# Substitutions in an antibody Fv against an archaeal flavin reductase-like protein

The target is a flavin reductase-like domain-containing protein from a Thermoproteota archaeon.

Target sequence: MRLPIKKFFSVVNPRMVALITSISPDGKPNAMAASWHSPLSHNPPLYGVSVSPRRATHTNITKNKVFGVNLLPFELTKSIHICGRISSLRREDKLELAKLEISEGPELGVPLISQAYVAIECEVVDSRVFGDHTWFVGRVRSVLAKDVLKGDIIDLTKVKPSLYLGSERYVTVDPESEREEVV

Starting Fv sequence: VH: EVQLVESGPALVKPTQTLTLTCSFSGFSLSSSNVGLSWIRQPPGKALEWLALIDVYKGKDYITYSSSLKTRLTISKDTSKSQVVLTMTNMDPVDTATYYCARYVYFSRGYPLAFDLWGRGTLVTVSS VL: QPVLTQPPSASGTPGQRVTISCSGSSSDFVFYNISWYQQVPGTAPKLLIYGNKYRPSGVPDRFSGSKSATSASLAISGLQSEDEADYYCAAVDYSGGKSIVFGGGTKLTVL

Backbone model:
């Protein structure tokens, strides 16, 4: 079946959804749900996020040059979804409506989500417009995790990730599908 | 004027069920940023959290201390402005002052703190 | 079960600055916002600090709070005899649902 080109983004899900945290020029924390984000480089350690100029997050990152990447457990997809619905919510009470608590990042003071199982502080080192979004590139300045690791990877018996499927739907993973590939 | 008043028996025998009532006035639990909690303190010992309840969009959100959750029930009676805690199978180690406390989510990141405490009620469990 | 650790006691003389520490496991503590409570013997606790560093109305500015990735501190400057009390730190822990964690308390003696 041939799909309309403008629907291309819907078939590249599921993706890890994150709350991208930022601080307004007047010092207020904000969170935006985003699935268009990725690590970019090991050395230097870089992380990227795609943000529309229509979002308060775009203004906040442009002004203050920092952002947080917060991964929340699947039990909190309602809170993630509230942070993704800009047009349906008042900006000042979004975090209250989502029942999310903000803590302060240890390196940059970036807002962190207290309910996150992983949080990453990023300092913007580059940005570029690609079509109708800005790609912000941040140097990773801290990587914070709760007790959710098995060796160097996430222990899926301790936490289930939040994946965005599209059309207001979220999924997670089956830990029993884990397999190790050996050459 | 905002008040919290704890009431219940001063003396309970082992194995009995304790029922404590927190009567509140001057605020509503239907507020989106307010909740109530029970906290106890054995004589000469530290504060120990027991349970909380808040109401958000007409729905109750309840959490219990993991070590005591099988013995605890918290509920509200909106017609009387009361929150009730029951604790089953009382034991002498449960002798404590029991506090009702209000918590709020403050602005600036919504940190939670207990901004108002009742005076507490001493419950003695003796054989 | 998360734990917040405080020294069991502290002391100072009038006019001194005293600090009381609060620490937890390193993996969870960075995500906490710390509140502090004063309990004068025979009375209910009273909120001194919320959100690591903010004072509610009516708390003197000689009480201050701070937090790092691994510990928090309550500082009392210009120590007064009425500051003799028990002090508790607390946080919300979300790792097993929403729960409240209190520190073990610190007895402050004013010499």
């Amino acid at each position: 079946m041939r799909l309309p080109i403008k629907k291309f983004f819907s078939v590249v899900n599921p993706r890890m959804v994150a709350l991208i945290t930022s601080i307004s020029p007047d010092g207020k924390p904000n969170a935006m749900a985003a699935s268009w984000h990725s690590p970019l480089s090991h050395n230097p350690p870089l992380y990227g996020v795609s943000v529309s100029p229509r979002r308060a997050t775009h203004t906040n990152i442009t002004k203050n040059k920092v952002f947080g990447v917060n991964l929340l457990p699947f039990e909190l997809t309602k809170s993630i979804h509230i942070c993704g619905r800009i047009s349906s919510l008042r900006r000042e009470d979004k975090l209250e409506l989502a029942k999310l608590e903000i803590s302060e990042g240890p390196e940059l003071g970036v807002p962190l989500i207290s309910q996150a199982y992983v949080a990453i502080e990023c300092e913007v080192v580059d940005s570029r417009v690609f079509g109708d979004h800005t790609w912000f590139v941040g140097r990773v300045r801290s990587v914070l995790a709760k007790d959710v690791l098995k060796g160097d990877i996430i222990d899926l018996t301790k936490v289930k990730p939040s994946l965005y499927l599209g059309s207001e739907r979220y999924v997670t993973v089956d830990p029993e599908s884990e397999r190790e590939e050996v050459v | 004027e905002v008040q919290l008043v704890e009431s219940g028996p001063a003396l309970v025998k082992p194995t009995q069920t304790l029922t404590l009532t927190c009567s509140f006035s001057g605020f509503s639990l239907s507020s989106s940023n307010v909740g109530l909690s029970w906290i106890r303190q054995p004589p000469g010992k530290a504060l120990e959290w027991l349970a909380l309840i808040d109401v958000y969009k007409g729905k109750d959100y309840i959490t219990y201390s993991s070590s005591l959750k099988t013995r605890l029930t918290i509920s509200k009676d909106t017609s009387k402005s009361q929150v009730v805690l029951t604790m089953t199978n009382m034991d002498p180690v449960d002798t404590a002052t029991y506090y009702c406390a209000r918590y709020v989510y403050f602005s600036r990141g919504y940190p939670l703190a207990f901004d108002l405490w009742g005076r507490g009620t001493l419950v003695t469990v003796s054989s | 079960q998360p734990v917040l650790t405080q020294p069991p006691s502290a002391s100072g003389t009038p006019g001194q600055r005293v600090t009381i520490s609060c620490s937890g496991s390193s993996s969870d503590f960075v995500f906490y916002n710390i509140s502090w409570y004063q309990q004068v013997p025979g009375t209910a606790p009273k909120l001194l600090i919320y959100g690591n560093k903010y004072r509610p109305s009516g708390v003197p500015d000689r009480f201050s709070g701070s937090k790092s990735a691994t510990s928090a501190s309550l500082a009392i400057s210009g120590l007064q005899s009425e500051d003799e009390a028990d002090y508790y730190c607390a946080a919300v822990d979300y790792s097993g649902g929403k729960s409240i964690v209190f520190g073990g308390g610190t007895k402050l003696t004013v010499l």

All structures and binding outcomes here are computed, not measured. Numbering is sequential along each chain; H: and L: mark heavy- and light-chain residues, and unprefixed residues are the target's.

1. With the starting Fv as the reference, what does H:Tyr103→Arg in CDR-H3 do? Predicted binding is essentially unchanged. The tyrosine has no lasting contact with the target, and the arginine only grazes Glu101. Opposite charges could pair here, but no salt bridge forms, and the reference stays as it is.

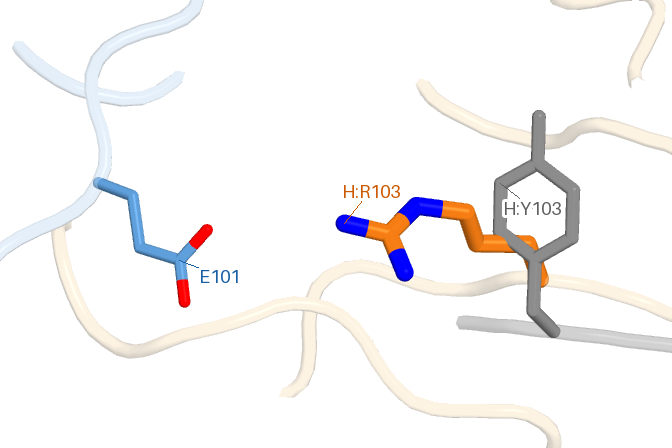
H:Tyr103→Arg is shown with Glu101, with the old side chain in gray, the new one in orange and the target's residues in blue. The close-ups each come from a single predicted structure, whose polar contacts are dashed; only those that persist from model to model count as bonds in the text.

2. How does L:Asn33→Tyr in CDR-L1 fare? Predicted binding is sharply reduced. The asparagine hydrogen-bonds to Glu101 and the backbone of Ile102, while resting against Glu101 and Ser103. With tyrosine, the Fv cannot be placed reliably on the target. A compact amide can donate and accept hydrogen bonds at close range, and a bulky ring probably does not fit the same space.

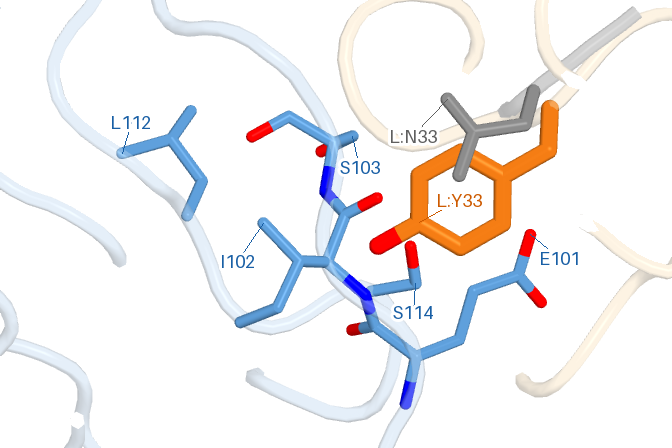
L:Asn33→Tyr is overlaid on the reference pose, with Glu101, Ile102 and Ser103.

3. What follows from pairing H:Tyr56→Lys in CDR-H2 with H:Tyr105→Arg in CDR-H3? Predicted affinity falls. H:Tyr56 lies against Lys99 and hydrogen-bonds to the backbone of Leu97. The variant adopts a different pose, in which the lysine instead meets Glu96 and forms a salt bridge with Glu101. H:Tyr105 just brushes Lys99, and its replacement makes no consistent contact. The new salt bridge apparently fails to repay what is lost, though neither substitution can be blamed alone.

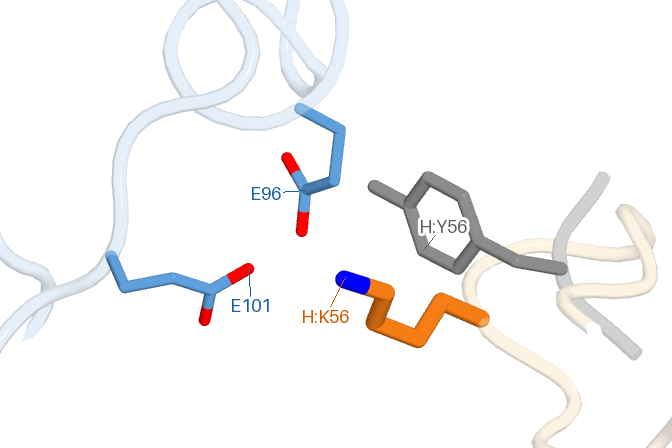
H:Tyr56→Lys is shown with Glu96 and Glu101, with the old binder overlaid on the new pose.

4. What is the effect of L:Phe31→Leu in CDR-L1? The calculation disfavors it. The phenylalanine nestles among Ser114, Ala119, Leu144 and Lys146, and its backbone hydrogen-bonds to Ser114. Leucine keeps that bond and still touches Ser114 and Leu144, but it trades Ala119 and Lys146 for Leu112. Both side chains are hydrophobic, so the flat, larger ring seems to matter for filling this patch.

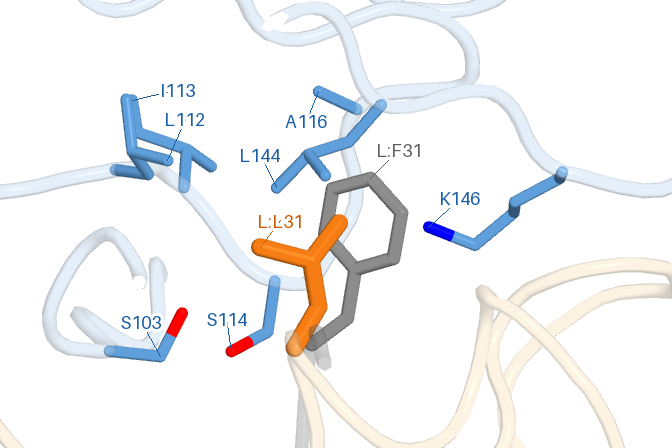
L:Phe31→Leu is shown with Leu112, Ser114, Leu144 and Lys146.

5. What happens with H:Ser32→Ala in CDR-H1 plus L:Tyr94→Glu in CDR-L3? Predicted affinity falls steeply, and the complex has no dependable arrangement. The serine only skims Lys99, whereas L:Tyr94 hydrogen-bonds to Glu101 and lies against it, Ser114 and Gln115. Glutamate would remove the ring and put a negative charge beside Glu101. That makes it the likelier cause, although the pair does not separate the effects.

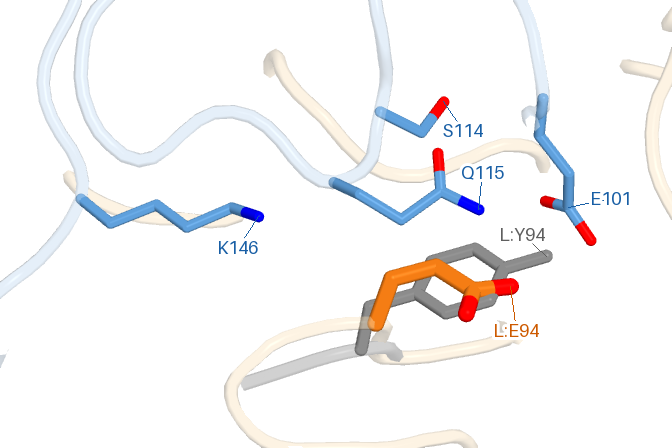
L:Tyr94→Glu is shown with Glu101, Ser114 and Gln115.

6. How do L:Ser27→Gly and L:Tyr32→Glu, both in CDR-L1, affect the design? Predicted binding is greatly reduced, with no trustworthy pose. In the reference, the serine sits at the fringe of Ala145, Lys146 and Asp147, and the tyrosine makes only glancing contact with Ser103. These light contacts do not explain so large a loss. A flexible glycine or the missing ring might unsettle the loop that carries L:Phe31 and L:Asn33.

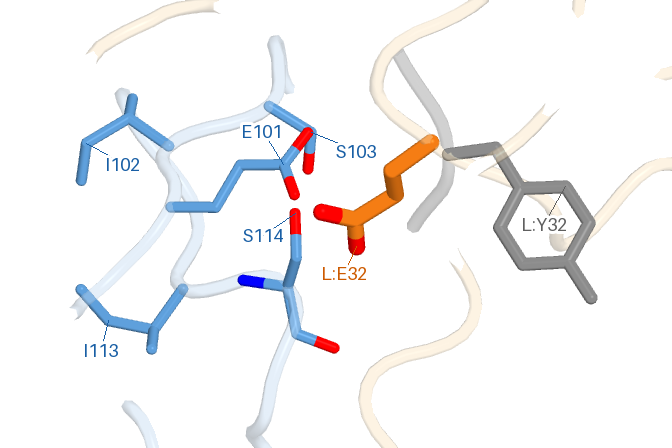
L:Tyr32→Glu is overlaid on the reference pose, with Glu101, Ile102 and Ser103.

7. What comes of L:Tyr32→Leu with L:Asn33→Trp in the same loop? The pair is strongly disfavored by the calculation, and the Fv's position is left uncertain. The substitutions remove a ring at the edge of Ser103 and the amide that bonds to Glu101 and Ile102. Since tyrosine at L:33 is enough to cause a large drop in design 2, crowding by the even bigger tryptophan is a plausible explanation. The leucine's share is unknown.

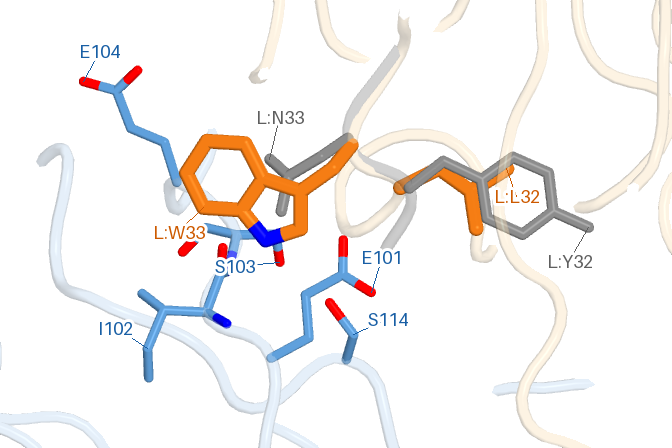
L:Tyr32→Leu and L:Asn33→Trp are overlaid on the reference pose, with Glu101, Ile102 and Ser103.

8. Where does H:Tyr110→Arg in CDR-H3 lead? Predicted binding is improved, and this design becomes the reference. Arginine keeps the tyrosine's contacts with the helical residues Leu95 and Glu96 but gives up its hydrogen bond to the backbone of Glu92. Elsewhere, L:Ser27 gains a hydrogen bond to the backbone of Ala145, and L:Asn33 fits less closely against Glu101. A long, positive side chain may suit this acidic helix, but no salt bridge appears and the contacts do not clearly explain the gain.

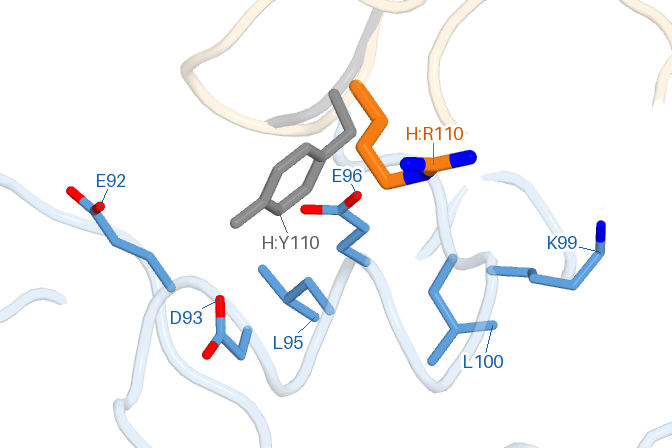
H:Tyr110→Arg is shown with Glu92, Leu95 and Glu96.

9. On this reference, what do H:Tyr61→Trp in CDR-H2 and L:Phe31→Leu do together? Predicted affinity falls. The tryptophan loses the tyrosine's faint contact with Lys99. Leucine keeps Leu144 and the backbone bond to Ser114, but reaches Ser103 and Leu112 in place of Ala116, Ala119 and Lys146. The pose shifts, adding contacts that include a salt bridge from L:Asp28 to Lys146 and dropping others, such as the bond from L:Ser27 to Ala145. The result echoes design 4, so the missing phenyl ring may account for it.

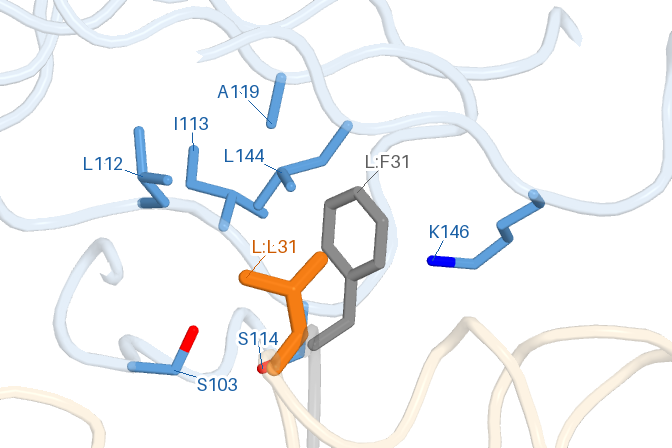
L:Phe31→Leu is shown with Ser103, Leu112, Ser114, Ala119, Leu144 and Lys146.

10. What results from H:Pro111→Thr in CDR-H3 with L:Lys98→Pro in CDR-L3? Predicted affinity rises, and both substitutions are carried forward. Proline at H:111 hardly reaches Glu101 and has no hydrogen-bond donor, whereas threonine bonds to it. Neither residue at L:98 engages the target. H:Tyr105 now settles against Glu96 and Lys99 and hydrogen-bonds to the backbone of Leu100. Meanwhile, H:Tyr56 leaves Lys99, H:Arg110 leaves Glu96, and H:Gly109 loses its backbone bond with Ile102. The threonine and a rearranged CDR-H3 offer a reasonable explanation, though an indirect contribution from L:Pro98 remains possible.

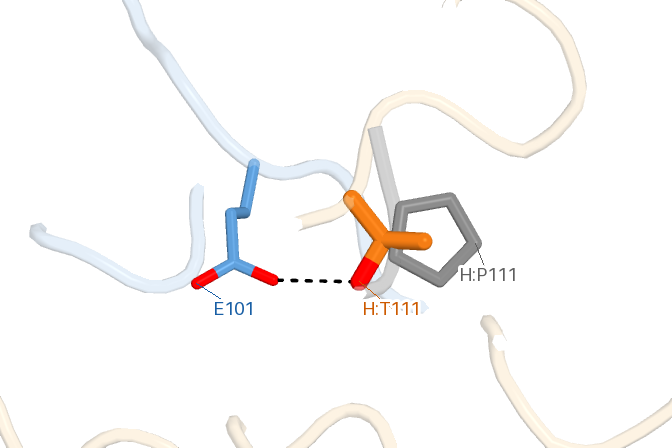
H:Pro111→Thr is shown with Glu101.

11. How does the design respond to H:Tyr105→Trp plus L:Tyr94→Arg, in the heavy and light CDR3 loops? Predicted binding is much reduced. Tryptophan spreads over Glu96, Lys99, Leu100 and Glu101 and hydrogen-bonds to Glu96, but lacks the tyrosine's bond to the Leu100 backbone. Arginine keeps Gln115 and bonds to the Lys99 backbone, abandoning Glu101 and Ser114. The salt bridge from H:Asp54 to Lys99 also disappears, as does a backbone bond between H:Arg110 and Ile102. Added contacts, some in CDR-L1, seem a poor exchange for these polar interactions; either substitution could be responsible.

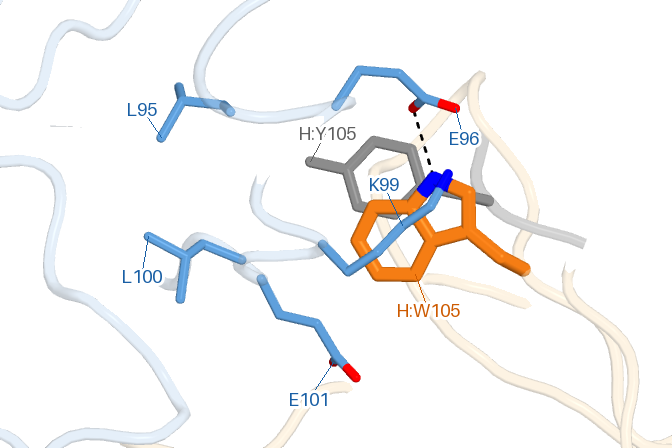
H:Tyr105→Trp is shown with Glu96, Lys99, Leu100 and Glu101.

12. What if L:Tyr94→Arg is instead combined with L:Phe31→His in CDR-L1? The calculation heavily disfavors this design and cannot settle on a pose. Histidine puts a smaller, polar ring where phenylalanine meets Ala119 and Leu144, while arginine removes the tyrosine bonded to Glu101. Both original rings also rest on Ser114, so the pair may weaken that region from both sides. Their separate effects are unresolved.

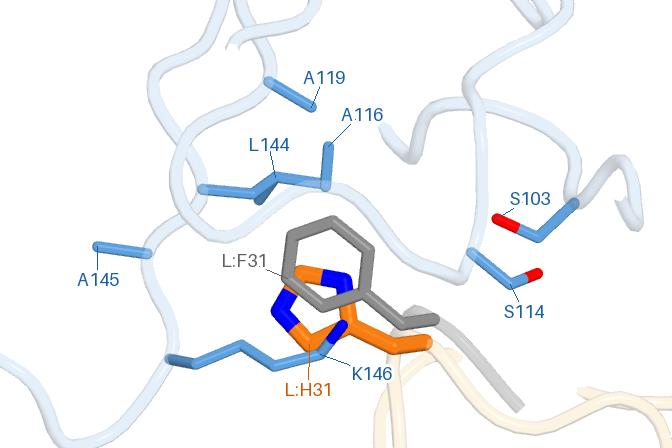
L:Phe31→His is shown with Ser114, Ala119, Leu144 and Lys146.

13. What do H:Arg110→Tyr and H:Leu112→Tyr in CDR-H3 bring? Predicted binding is improved, and the reference takes on both. The restored H:Tyr110 does what arginine does in the preceding reference, contacting Pro29, Leu95 and Ile102 and pairing backbone to backbone with Ile102. H:Tyr112 stays against Glu101 but exchanges leucine's backbone bond to that residue for a hydrogen bond to Lys99. H:Tyr56 closes onto Leu97 and Lys99, and L:Asn33 onto Ser103, while H:Tyr105 leaves Lys99 and H:Ser107 loses a bond to Glu96. The polar tip of H:Tyr112 may supply the gain, but it is not tested alone.

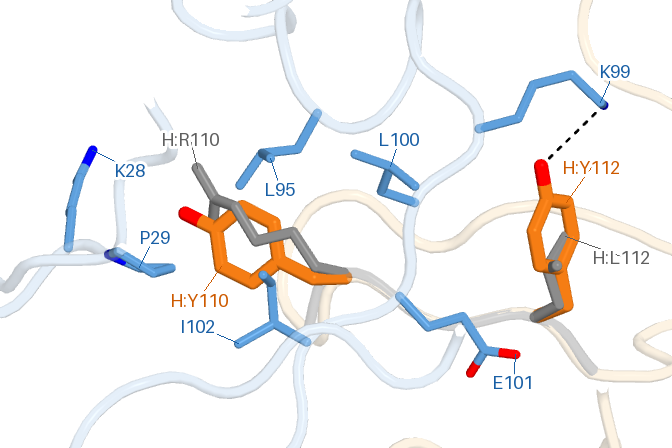
H:Arg110→Tyr and H:Leu112→Tyr are shown with Pro29, Leu95, Lys99, Glu101 and Ile102.

14. What does H:Tyr105→Lys in CDR-H3 do on its own? Predicted affinity falls sharply. The tyrosine leans on Glu96 and hydrogen-bonds to the Leu100 backbone, but lysine only skirts Leu95, Glu96 and Leu100, forming no salt bridge. H:Thr111 draws closer to Glu101, yet the bonds from H:Tyr112 to Lys99 and from L:Tyr94 to Gln115 are lost. A rigid ring with a well-placed hydroxyl appears to steady the neighboring contacts too.

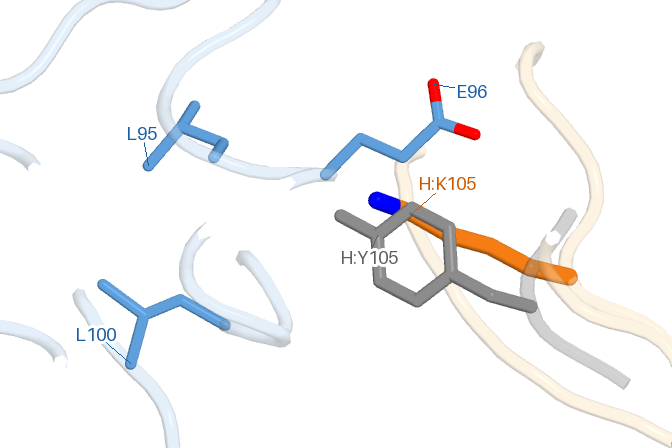
H:Tyr105→Lys is shown with Leu95, Glu96 and Leu100.

15. How do L:Val30→Tyr and L:Phe31→Tyr perform together in CDR-L1? Predicted binding is strongly reduced. Valine touches Pro106 and Leu144, and its replacement keeps only Pro106. L:Tyr31 holds on to Leu144 and bonds to the Ala145 backbone, but leaves Ser114, Ala119 and Lys146. L:Asp28 also parts from Lys146, L:Asn33 from Ser103, and H:Tyr112 loses its bond to Lys99. The added bulk and hydroxyl groups probably displace the loop from its snug site, though which tyrosine matters more is unclear.

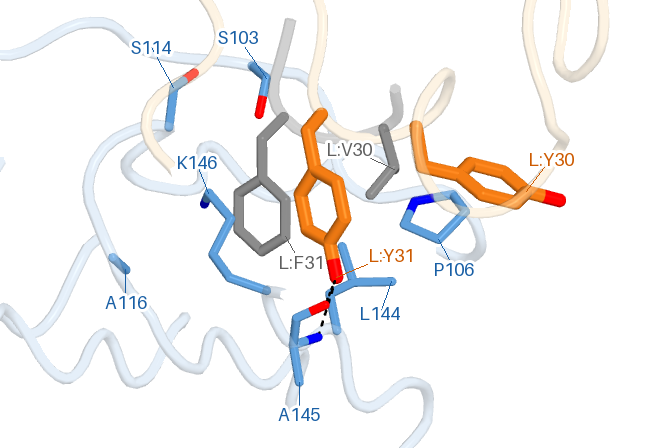
L:Val30→Tyr and L:Phe31→Tyr are shown with Pro106, Ser114, Leu144, Ala145 and Lys146.

16. What is the outcome of H:Tyr105→Leu in CDR-H3? It is disfavored by the calculation, though less severely than lysine. Leucine lies against Glu96 and Lys99, but its side chain cannot hydrogen-bond to the Leu100 backbone. Despite some closer fitting elsewhere, the bonds from H:Asn33 to Glu96, H:Tyr112 to Lys99 and L:Tyr94 to Gln115 are lost. Hydrophobic contact seems to replace only part of the tyrosine's role, and no substitute tried here makes its bond to Leu100.

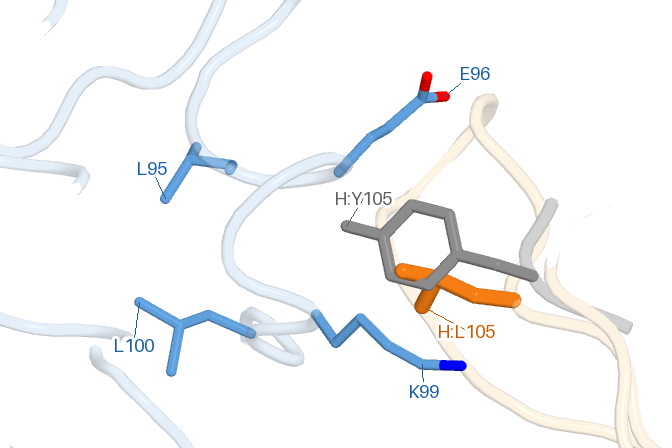
H:Tyr105→Leu is shown with Glu96, Lys99 and Leu100.

17. What happens when H:Tyr110→Asp in CDR-H3 accompanies L:Asp28→Trp in CDR-L1? Predicted affinity falls a long way. Neither new residue maintains contact with the target, so H:110 loses Pro29, Leu95 and Ile102, and L:28 loses Lys146. The hydrogen bonds from H:Asn33, H:Tyr105 and H:Tyr112 go as well. A short, charged aspartate is probably ill suited to a hydrophobic patch that tyrosine and arginine both reach, but removing the acid beside Lys146 may also contribute.

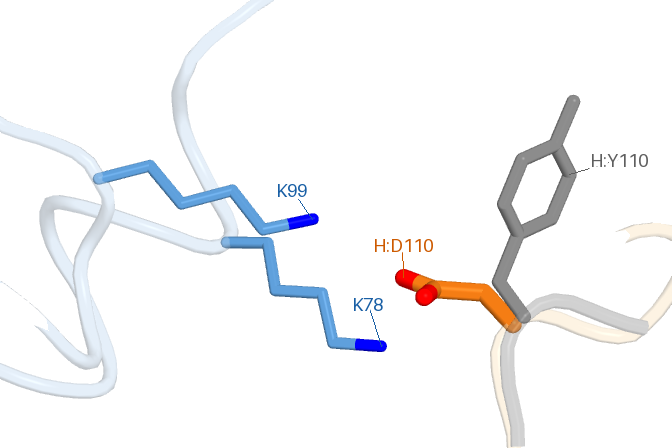
H:Tyr110→Asp is shown with Lys78 and Lys99, with the old binder overlaid on the new pose.

Design 13 is the best overall, with a confidently modelled interface and predicted binding far better than that of the starting Fv. It differs from the start by H:Pro111→Thr, H:Leu112→Tyr and L:Lys98→Pro, with H:110 back to tyrosine.

Final Fv sequence: VH: EVQLVESGPALVKPTQTLTLTCSFSGFSLSSSNVGLSWIRQPPGKALEWLALIDVYKGKDYITYSSSLKTRLTISKDTSKSQVVLTMTNMDPVDTATYYCARYVYFSRGYTYAFDLWGRGTLVTVSS VL: QPVLTQPPSASGTPGQRVTISCSGSSSDFVFYNISWYQQVPGTAPKLLIYGNKYRPSGVPDRFSGSKSATSASLAISGLQSEDEADYYCAAVDYSGGPSIVFGGGTKLTVL

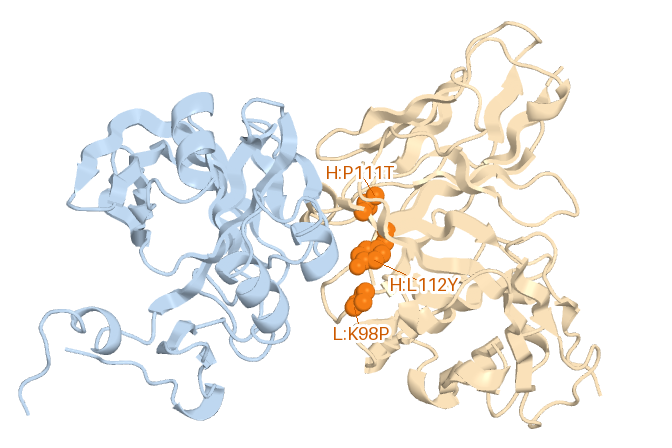
The final complex is shown with the target in pale blue, the binder in pale orange and the side chains that differ from the start as orange spheres.

The predictions favor surrounding the target's Lys99–Glu101 loop with well-placed polar partners. H:Asp54, H:Tyr56 and H:Tyr112 engage Lys99, while H:Thr111, L:Asn33 and L:Tyr94 donate hydrogen bonds to Glu101. Tyrosine is preferred at H:105, where it spans Glu96 and the Leu100 backbone. On either side, the calculation favors covering hydrophobic surface: a long side chain, tyrosine or arginine, at H:110 against Pro29, Leu95 and Ile102, and compact L:Val30 with L:Phe31 around Leu144.

The predictions argue against large rings at L:33, leucine at L:31, and lysine or leucine at H:105. Evidence from paired substitutions also cautions against charged residues at H:56 or L:94, aspartate at H:110, polar rings at L:30 or L:31, and replacing L:Tyr32. Near this target's glutamates, a positive charge alone brings no dependable gain in predicted affinity; shape and hydrogen-bond placement appear to count for more.